The target is a phosphoesterase from Ruminococcus: MRIIAMSDSHGNAYALKKIFERTKDTGDIFVHLGDGQRELDLMRAEYPSLEIHHVAGNCDYGSVSPNFEVIPCGDTKILITHGHIYGINYGRETLRCTAQNFGCKVALFGHTHCRYEGYEDGVYLMNPGSCSCPRDFNKPSYGFVDITPNGIITNIVDLD

The starting binder is a nanobody, numbered sequentially along its chain: EVQLQASGGGFVQPGGSLRLSCAASGATSSSYFMGWFRQAPGKEREFVSAIINYEITQHYYADSVKGRFTISRDNSKNTVYLQMNSLRAEDTATYYCAWKDLGSYADDRDYWGQGTQVTVSS

A model of the two together, with the target as the first chain:
């Protein structure tokens, strides 16, 4: 099972379109980690058969999306959130603890516009970076998570 | 604009207790992240405890302080407390509070206090 993760598109529908066109035939679940609801809604209309999840970011004013979601993925669960409610700019500890409390093996977050991959106390943590306006001197990016019988693999991919 | 004033540090013997306070002047939101972090000389800043009030109130603790430290808030005073019991020499550090407004129209700023020194020594 492959989860495609994108975040912080901030109005860039073209960036989202590129991700979906590259991944529509290989991805099983598509998640947008916040700050891009309007352009994601355009992608929902264009790709109506895809399983697309969205969590609200701090810039998604008036959104009806949840602030976090737990998605069942085979024998495991993933937590998705924008991360701002967990103080992600201060550190990842509250997010990691929350994932553990829900029994999640993976926690995906955004908000910082900076890539991150790590493993902390039984939880894989990933921020795919911003697909539009990164703040870590990297290129725009997205990520994926592969859940296999042999383990969990994260990867972050340059969009350009 | 929010300003954070951390206080209550001091000198204490091992096994003693201290109560830290962080006053968040200018804070008006009922939805917030409020955290305590600490840093000893020559070490990286580390997480101690947090309270998140967002739909429900949740409390978080680092493993090294569970059962000894308790975080709480007095919403009438916009103040968060860290009750530190059974103090050990390894708890010696500068303690910093952090605050973030999680309200629907909040800005995206992350606030830090200046810190308060805790010293645990015989």
């Amino acid at each position: 099972m492959r989860i495609i993760a994108m975040s912080d598109s901030h109005g860039n529908a073209y960036a989202l379109k590129k991700i979906f066109e590259r991944t529509k035939d290989t991805g099983d679940i598509f998640v947008h980690l916040g700050d891009g609801q309007r352009e994601l809604d355009l992608m929902r209309a264009e790709y109506p058969s895809l399983e697309i999840h969205h969590v609200a970011g701090n810039c998604d004013y008036g959104s009806v999306s949840p602030n976090f979601e737990v998605i069942p993925c085979g024998d495991t669960k993933i937590l998705i959130t924008h991360g701002h409610i967990y103080g992600i700019n201060y550190g990842r500890e509250t997010l990691r603890c929350t994932a553990q409390n829900f029994g999640c093996k993976v926690a995906l977050f955004g908000h910082t516009h900076c890539r991150y991959e790590g493993y902390e106390d039984g939880v894989y943590l990933m921020n795919p970076g911003s697909c539009s306006c990164p703040r870590d001197f990297n290129k725009p990016s997205y990520g994926f998570v592969d859940i296999t019988p042999n383990g969990i693999i994260t990867n972050i991919v340059d969009l350009d | 604009e929010v300003q954070l004033q951390a206080s209550g540090g001091g000198f204490v013997q091992p096994g003693g207790s201290l109560r830290l306070s962080c006053a968040a002047s200018g804070a008006t939101s009922s939805s917030y992240f409020m955290g305590w972090f600490r840093q000893a000389p020559g070490k990286e800043r580390e997480f101690v405890s947090a309270i998140i009030n967002y739909e429900i109130t949740q409390h978080y603790y680092a493993d090294s302080v569970k059962g000894r430290f308790t975080i709480s808030r007095d919403n009438s005073k916009n103040t968060v407390y860290l009750q530190m019991n059974s103090l050990r020499a390894e708890d010696t550090a500068t303690y910093y509070c952090a605050w973030k407004d999680l309200g629907s129209y909040a800005d995206d700023r992350d606030y830090w206090g200046q810190g308060t020194q805790v010293t645990v020594s015989s």

All structures and binding effects here are computed, and only experiments could confirm them.

Problem: What does Asp110Glu do in the binder's CDR3 loop?

Solution: Computed binding goes down, so the starting design remains the reference. Both acids hydrogen-bond to target Asn89 and lie against it and Tyr90, so the contacts do not explain the cost of the longer side chain.

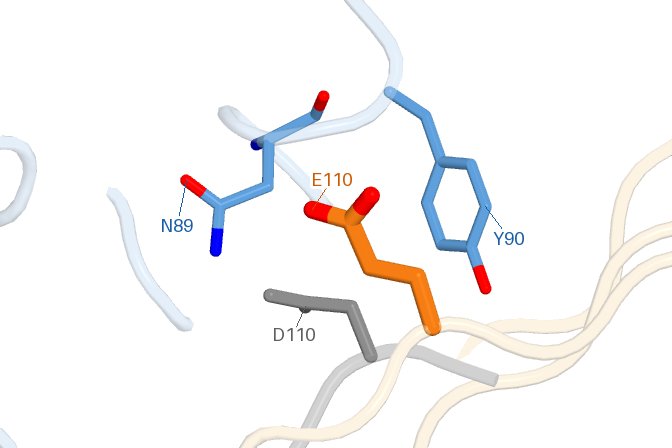
Asp110Glu beside target Asn89 and Tyr90, with the old side chain gray, the new one orange and target residues blue. In every panel, a dashed line is a polar contact in that particular model; the text follows the consensus of the predictions, so the two can differ.

Problem: How does Tyr111Gly, at the end of CDR3, fare?

Solution: It scores below the reference. The hydrogen bond to target Tyr90 uses the binder's backbone and survives, so the loss may come from a floppier loop.

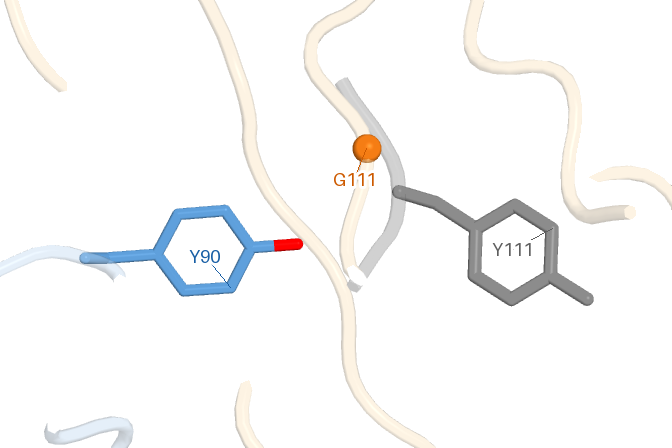
Tyr111Gly with target Tyr90.

Problem: What happens with Ser104Gly, in the middle of CDR3?

Solution: The prediction is about unchanged, and serine stays. Neither residue makes lasting contact with the target.

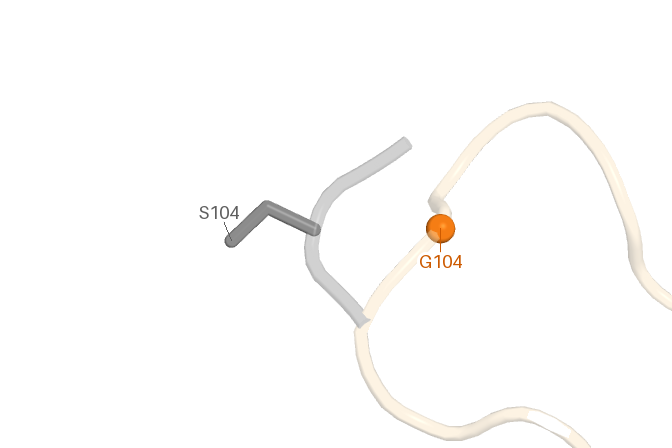
Ser104Gly, with the old binder laid onto the new pose and no target residue close enough to draw.

Problem: What is the effect of Phe33His in CDR1?

Solution: The variant comes out far behind in the prediction. Phenylalanine rests against target Tyr86, Gly87 and Tyr90, whereas with histidine the binder cannot be placed reliably. A smaller, polar ring probably suits this aromatic patch poorly.

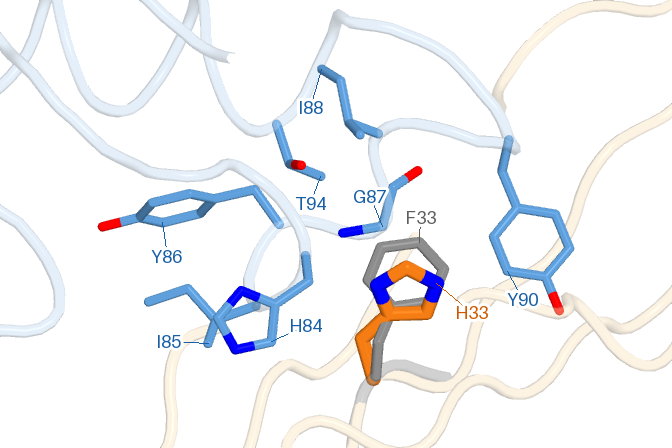
Phe33His laid onto the earlier pose, among target His84, Ile85, Tyr86, Gly87, Ile88, Tyr90 and Thr94.

Problem: How does Ile52Glu, in CDR2, compare?

Solution: It scores about level with the reference and is not kept. Isoleucine touches target Tyr86, while glutamate hydrogen-bonds to target Asn89 and His111. The binder also sits differently, so this does not show that the two side chains are interchangeable in one pose.

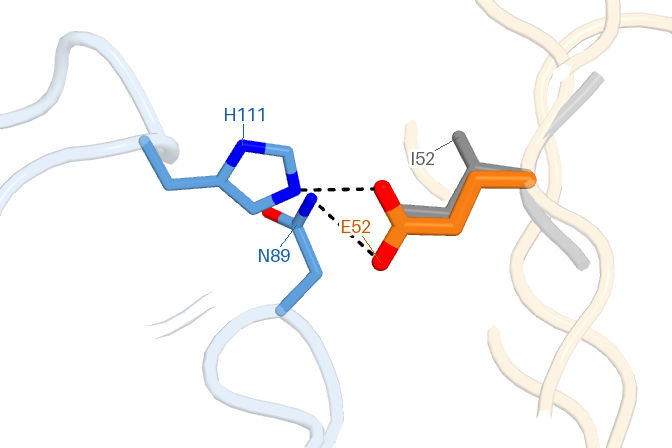
Ile52Glu near target Asn89 and His111, with the old binder laid onto the new pose.

Problem: What follows from Ala98Val, at the base of CDR3?

Solution: Computed binding goes down sharply. Alanine sits against target Tyr90, and the valine variant has no dependable placement. There is probably no room for two more methyl groups beside that ring.

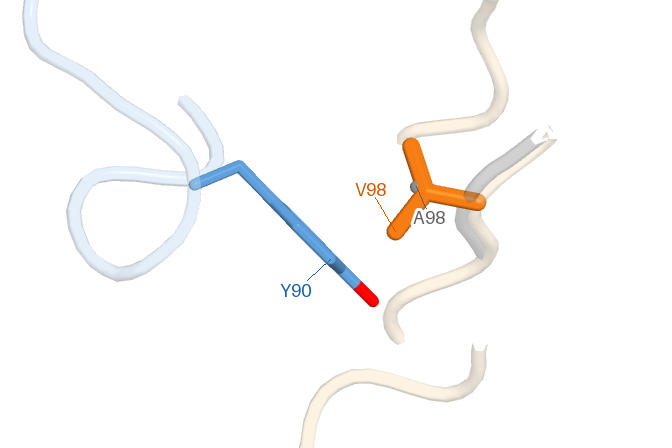
Ala98Val laid onto the earlier pose, beside target Tyr90.

Problem: What does Phe33Leu do in CDR1?

Solution: This variant scores far below the reference. Leucine only grazes target Tyr86 and Gly87 and loses phenylalanine's contact with target Tyr90. Taken with the histidine result, this suggests that the site needs a side chain both aromatic and nonpolar.

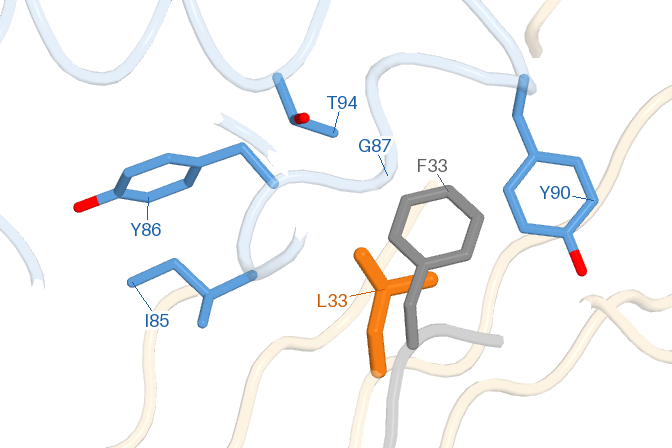
Phe33Leu among target Ile85, Tyr86, Gly87, Tyr90 and Thr94.

Problem: How does Ala50Pro, at the start of CDR2, fare?

Solution: It falls far behind in the prediction. Alanine merely brushes target Thr94, yet proline leaves the binding arrangement uncertain. Lacking a backbone NH, proline may distort the strand leading into the loop.

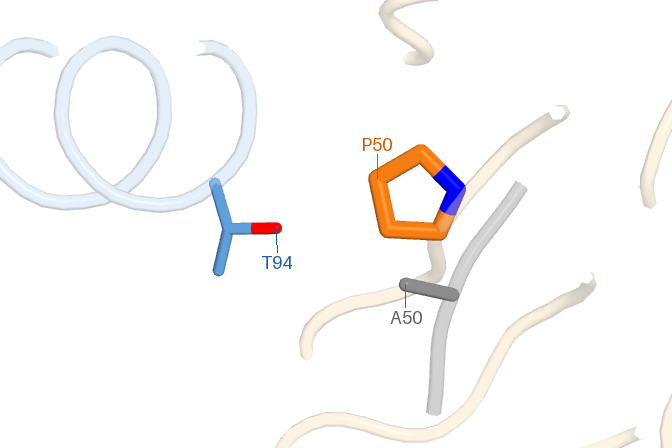
Ala50Pro with target Thr94.

Problem: What happens with Tyr111Ser in CDR3?

Solution: Computed binding goes down. The backbone hydrogen bond to target Tyr90 persists, while target Arg135 gains both a salt bridge with binder Asp107 and a potentially repulsive neighbor in binder Arg109. As with glycine, the loop may miss the support of the tyrosine ring.

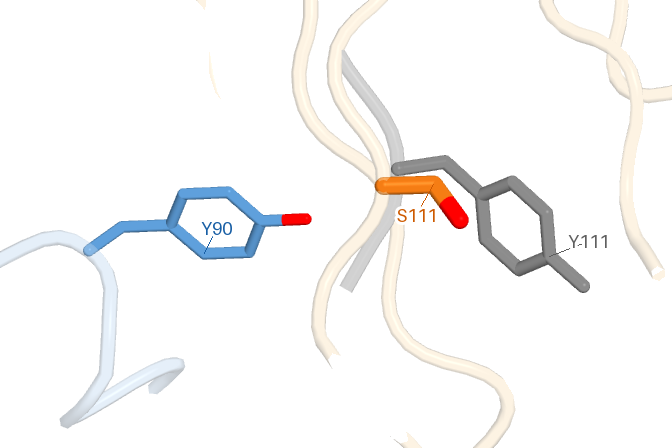
Tyr111Ser with target Tyr90.

Problem: What is the effect of Asp101Asn in CDR3?

Solution: Computed binding goes up, and this variant becomes the reference. Neither residue steadily touches the target, but binder Phe33 now reaches target Thr94, and binder Tyr60 adds packing to its hydrogen bond with target Thr98. Removing the negative charge may help indirectly, by changing how the binder settles.

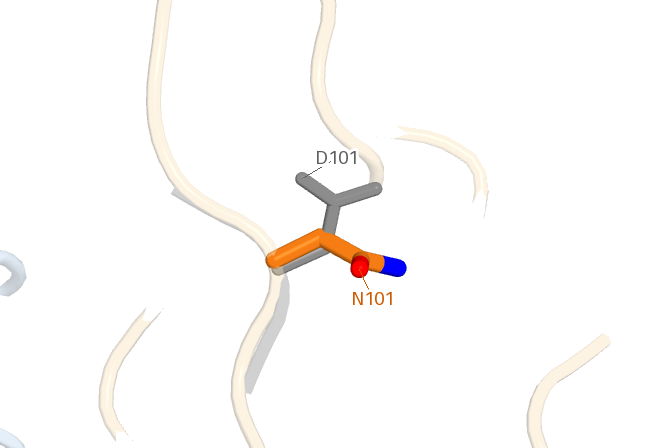
Asp101Asn, with no target residue close enough to draw.

Problem: With Asn101 in place in the binder, what does the neighboring mutation Lys100Tyr do?

Solution: The variant scores far below the reference. Lysine lies against target His84, but tyrosine yields no trustworthy model of the complex. A rigid ring may not fit where a slender, flexible chain does.

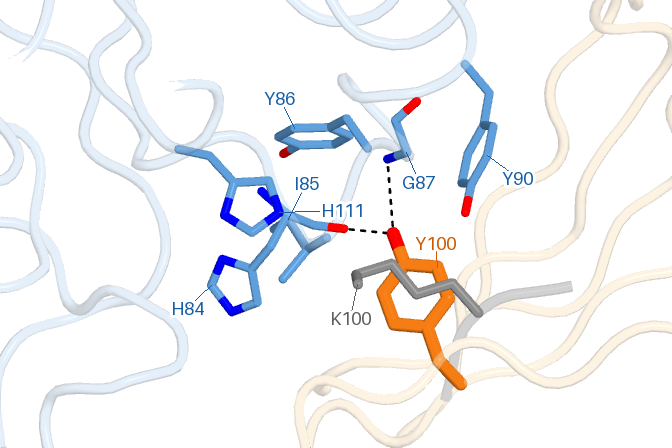
Lys100Tyr among target His84, Ile85, Tyr86, Gly87, Tyr90 and His111.

Problem: How does Tyr54His, in CDR2, compare?

Solution: It comes out far behind in the prediction. Histidine keeps tyrosine's hydrogen bond to target Asn67 and its contact with target Ile85, which binder Ile52 now also touches. However, binder Phe33, Tyr60 and Leu102 lose their packing against target Thr94, Thr98 and His84, respectively. The smaller ring may unsettle the wider interface.

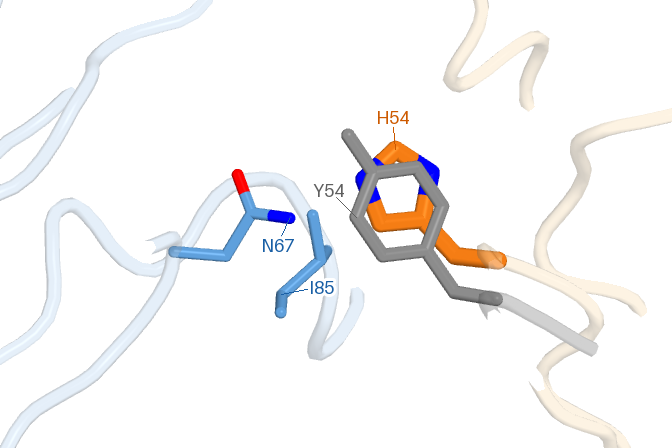
Tyr54His with target Asn67 and Ile85.

Problem: What follows from Leu102Val in CDR3?

Solution: The variant scores above the reference and replaces it, carrying Asp101Asn along. Both side chains meet target His84 and Ile85, so the contacts alone do not explain the gain. The shorter, more constrained valine may fit this surface more neatly.

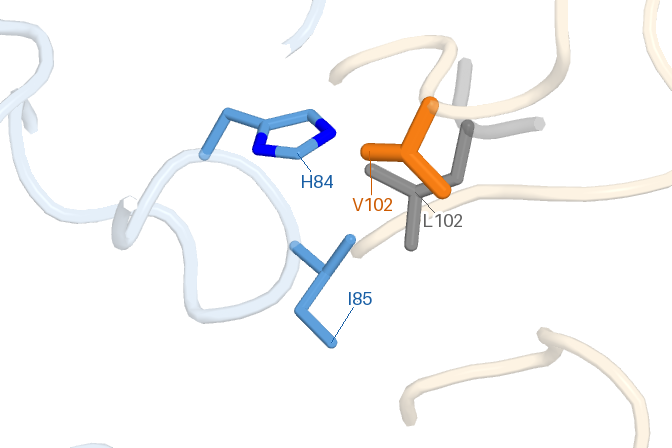
Leu102Val with target His84 and Ile85.

Problem: What does Tyr54Trp do in CDR2?

Solution: Computed binding holds about steady, and tyrosine stays. Tryptophan still leans on target Asn67 but loses the hydrogen bond. Since histidine keeps that bond and does much worse, a large aromatic surface seems to matter more.

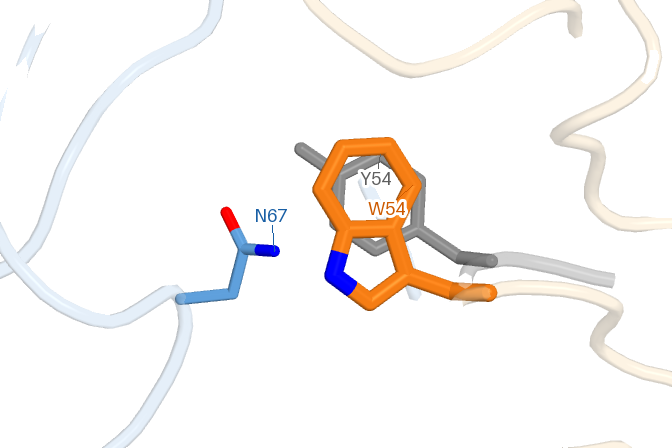
Tyr54Trp with target Asn67.

Problem: How does Tyr111Thr, in CDR3, fare?

Solution: It scores far below the reference. The backbone hydrogen bond to target Tyr90 disappears, binder Lys100 and Val102 leave target His84, and binder Phe47 leaves target Thr94. Binder Ile52 picks up Thr94 and binder Asp108 forms a salt bridge with target Arg135, evidently without compensating. Threonine's branch near the backbone may add distortion to the loss of the ring.

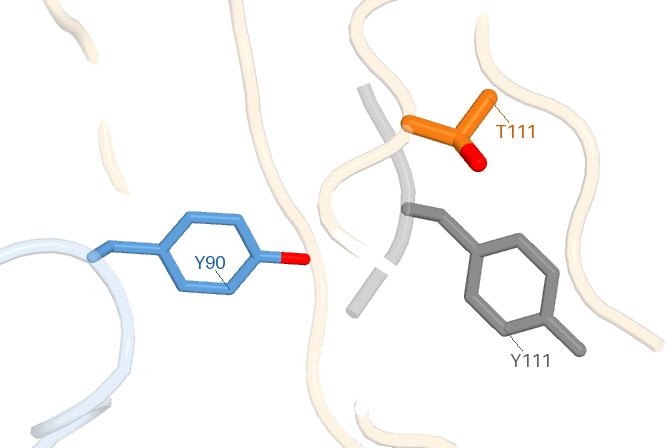
Tyr111Thr with target Tyr90.

Problem: What happens with Val102Ile in CDR3?

Solution: The two come out about even in the prediction, so valine stays. Isoleucine keeps the contact with target Ile85 but not His84. Unlike leucine, both valine and isoleucine branch at the beta carbon, which suggests that this shape counts for more than length or touching His84.

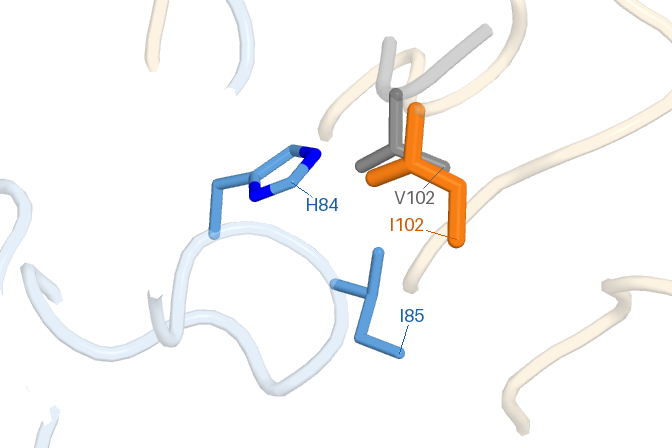
Val102Ile with target His84 and Ile85.

The best design overall carries Asp101Asn and Leu102Val, scores above the start, and has a confidently predicted interface: EVQLQASGGGFVQPGGSLRLSCAASGATSSSYFMGWFRQAPGKEREFVSAIINYEITQHYYADSVKGRFTISRDNSKNTVYLQMNSLRAEDTATYYCAWKNVGSYADDRDYWGQGTQVTVSS

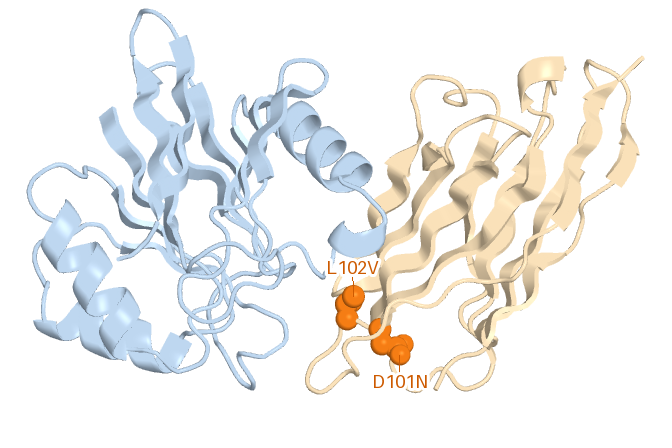
The final complex, with the target pale blue, the binder pale orange, and the Asp101Asn and Leu102Val side chains as orange spheres.

The predictions favor a binder that closely surrounds target Tyr90. Binder Phe33, Phe37, Ala98, Asp110 and Trp112 line that residue, and the backbones of binder Trp99 and Tyr111 hydrogen-bond to it. Here the preferred binder residues are a nonpolar aromatic at 33, small alanine at 98, aspartate over glutamate at 110, and tyrosine at 111. Binder Phe47 and Tyr60 cover the adjoining target helix between Glu93 and Thr98, though neither is varied.

Elsewhere on the binder, the predictions favor a large aromatic at 54 against target Asn67, flexible lysine at 100 against target His84, neutral asparagine at 101, and a beta-branched hydrophobic residue at 102 against target Ile85. They argue against added bulk at 98 or 100, proline at 50, and smaller substitutes for the rings at 33, 54 and 111, even where a hydrogen bond survives.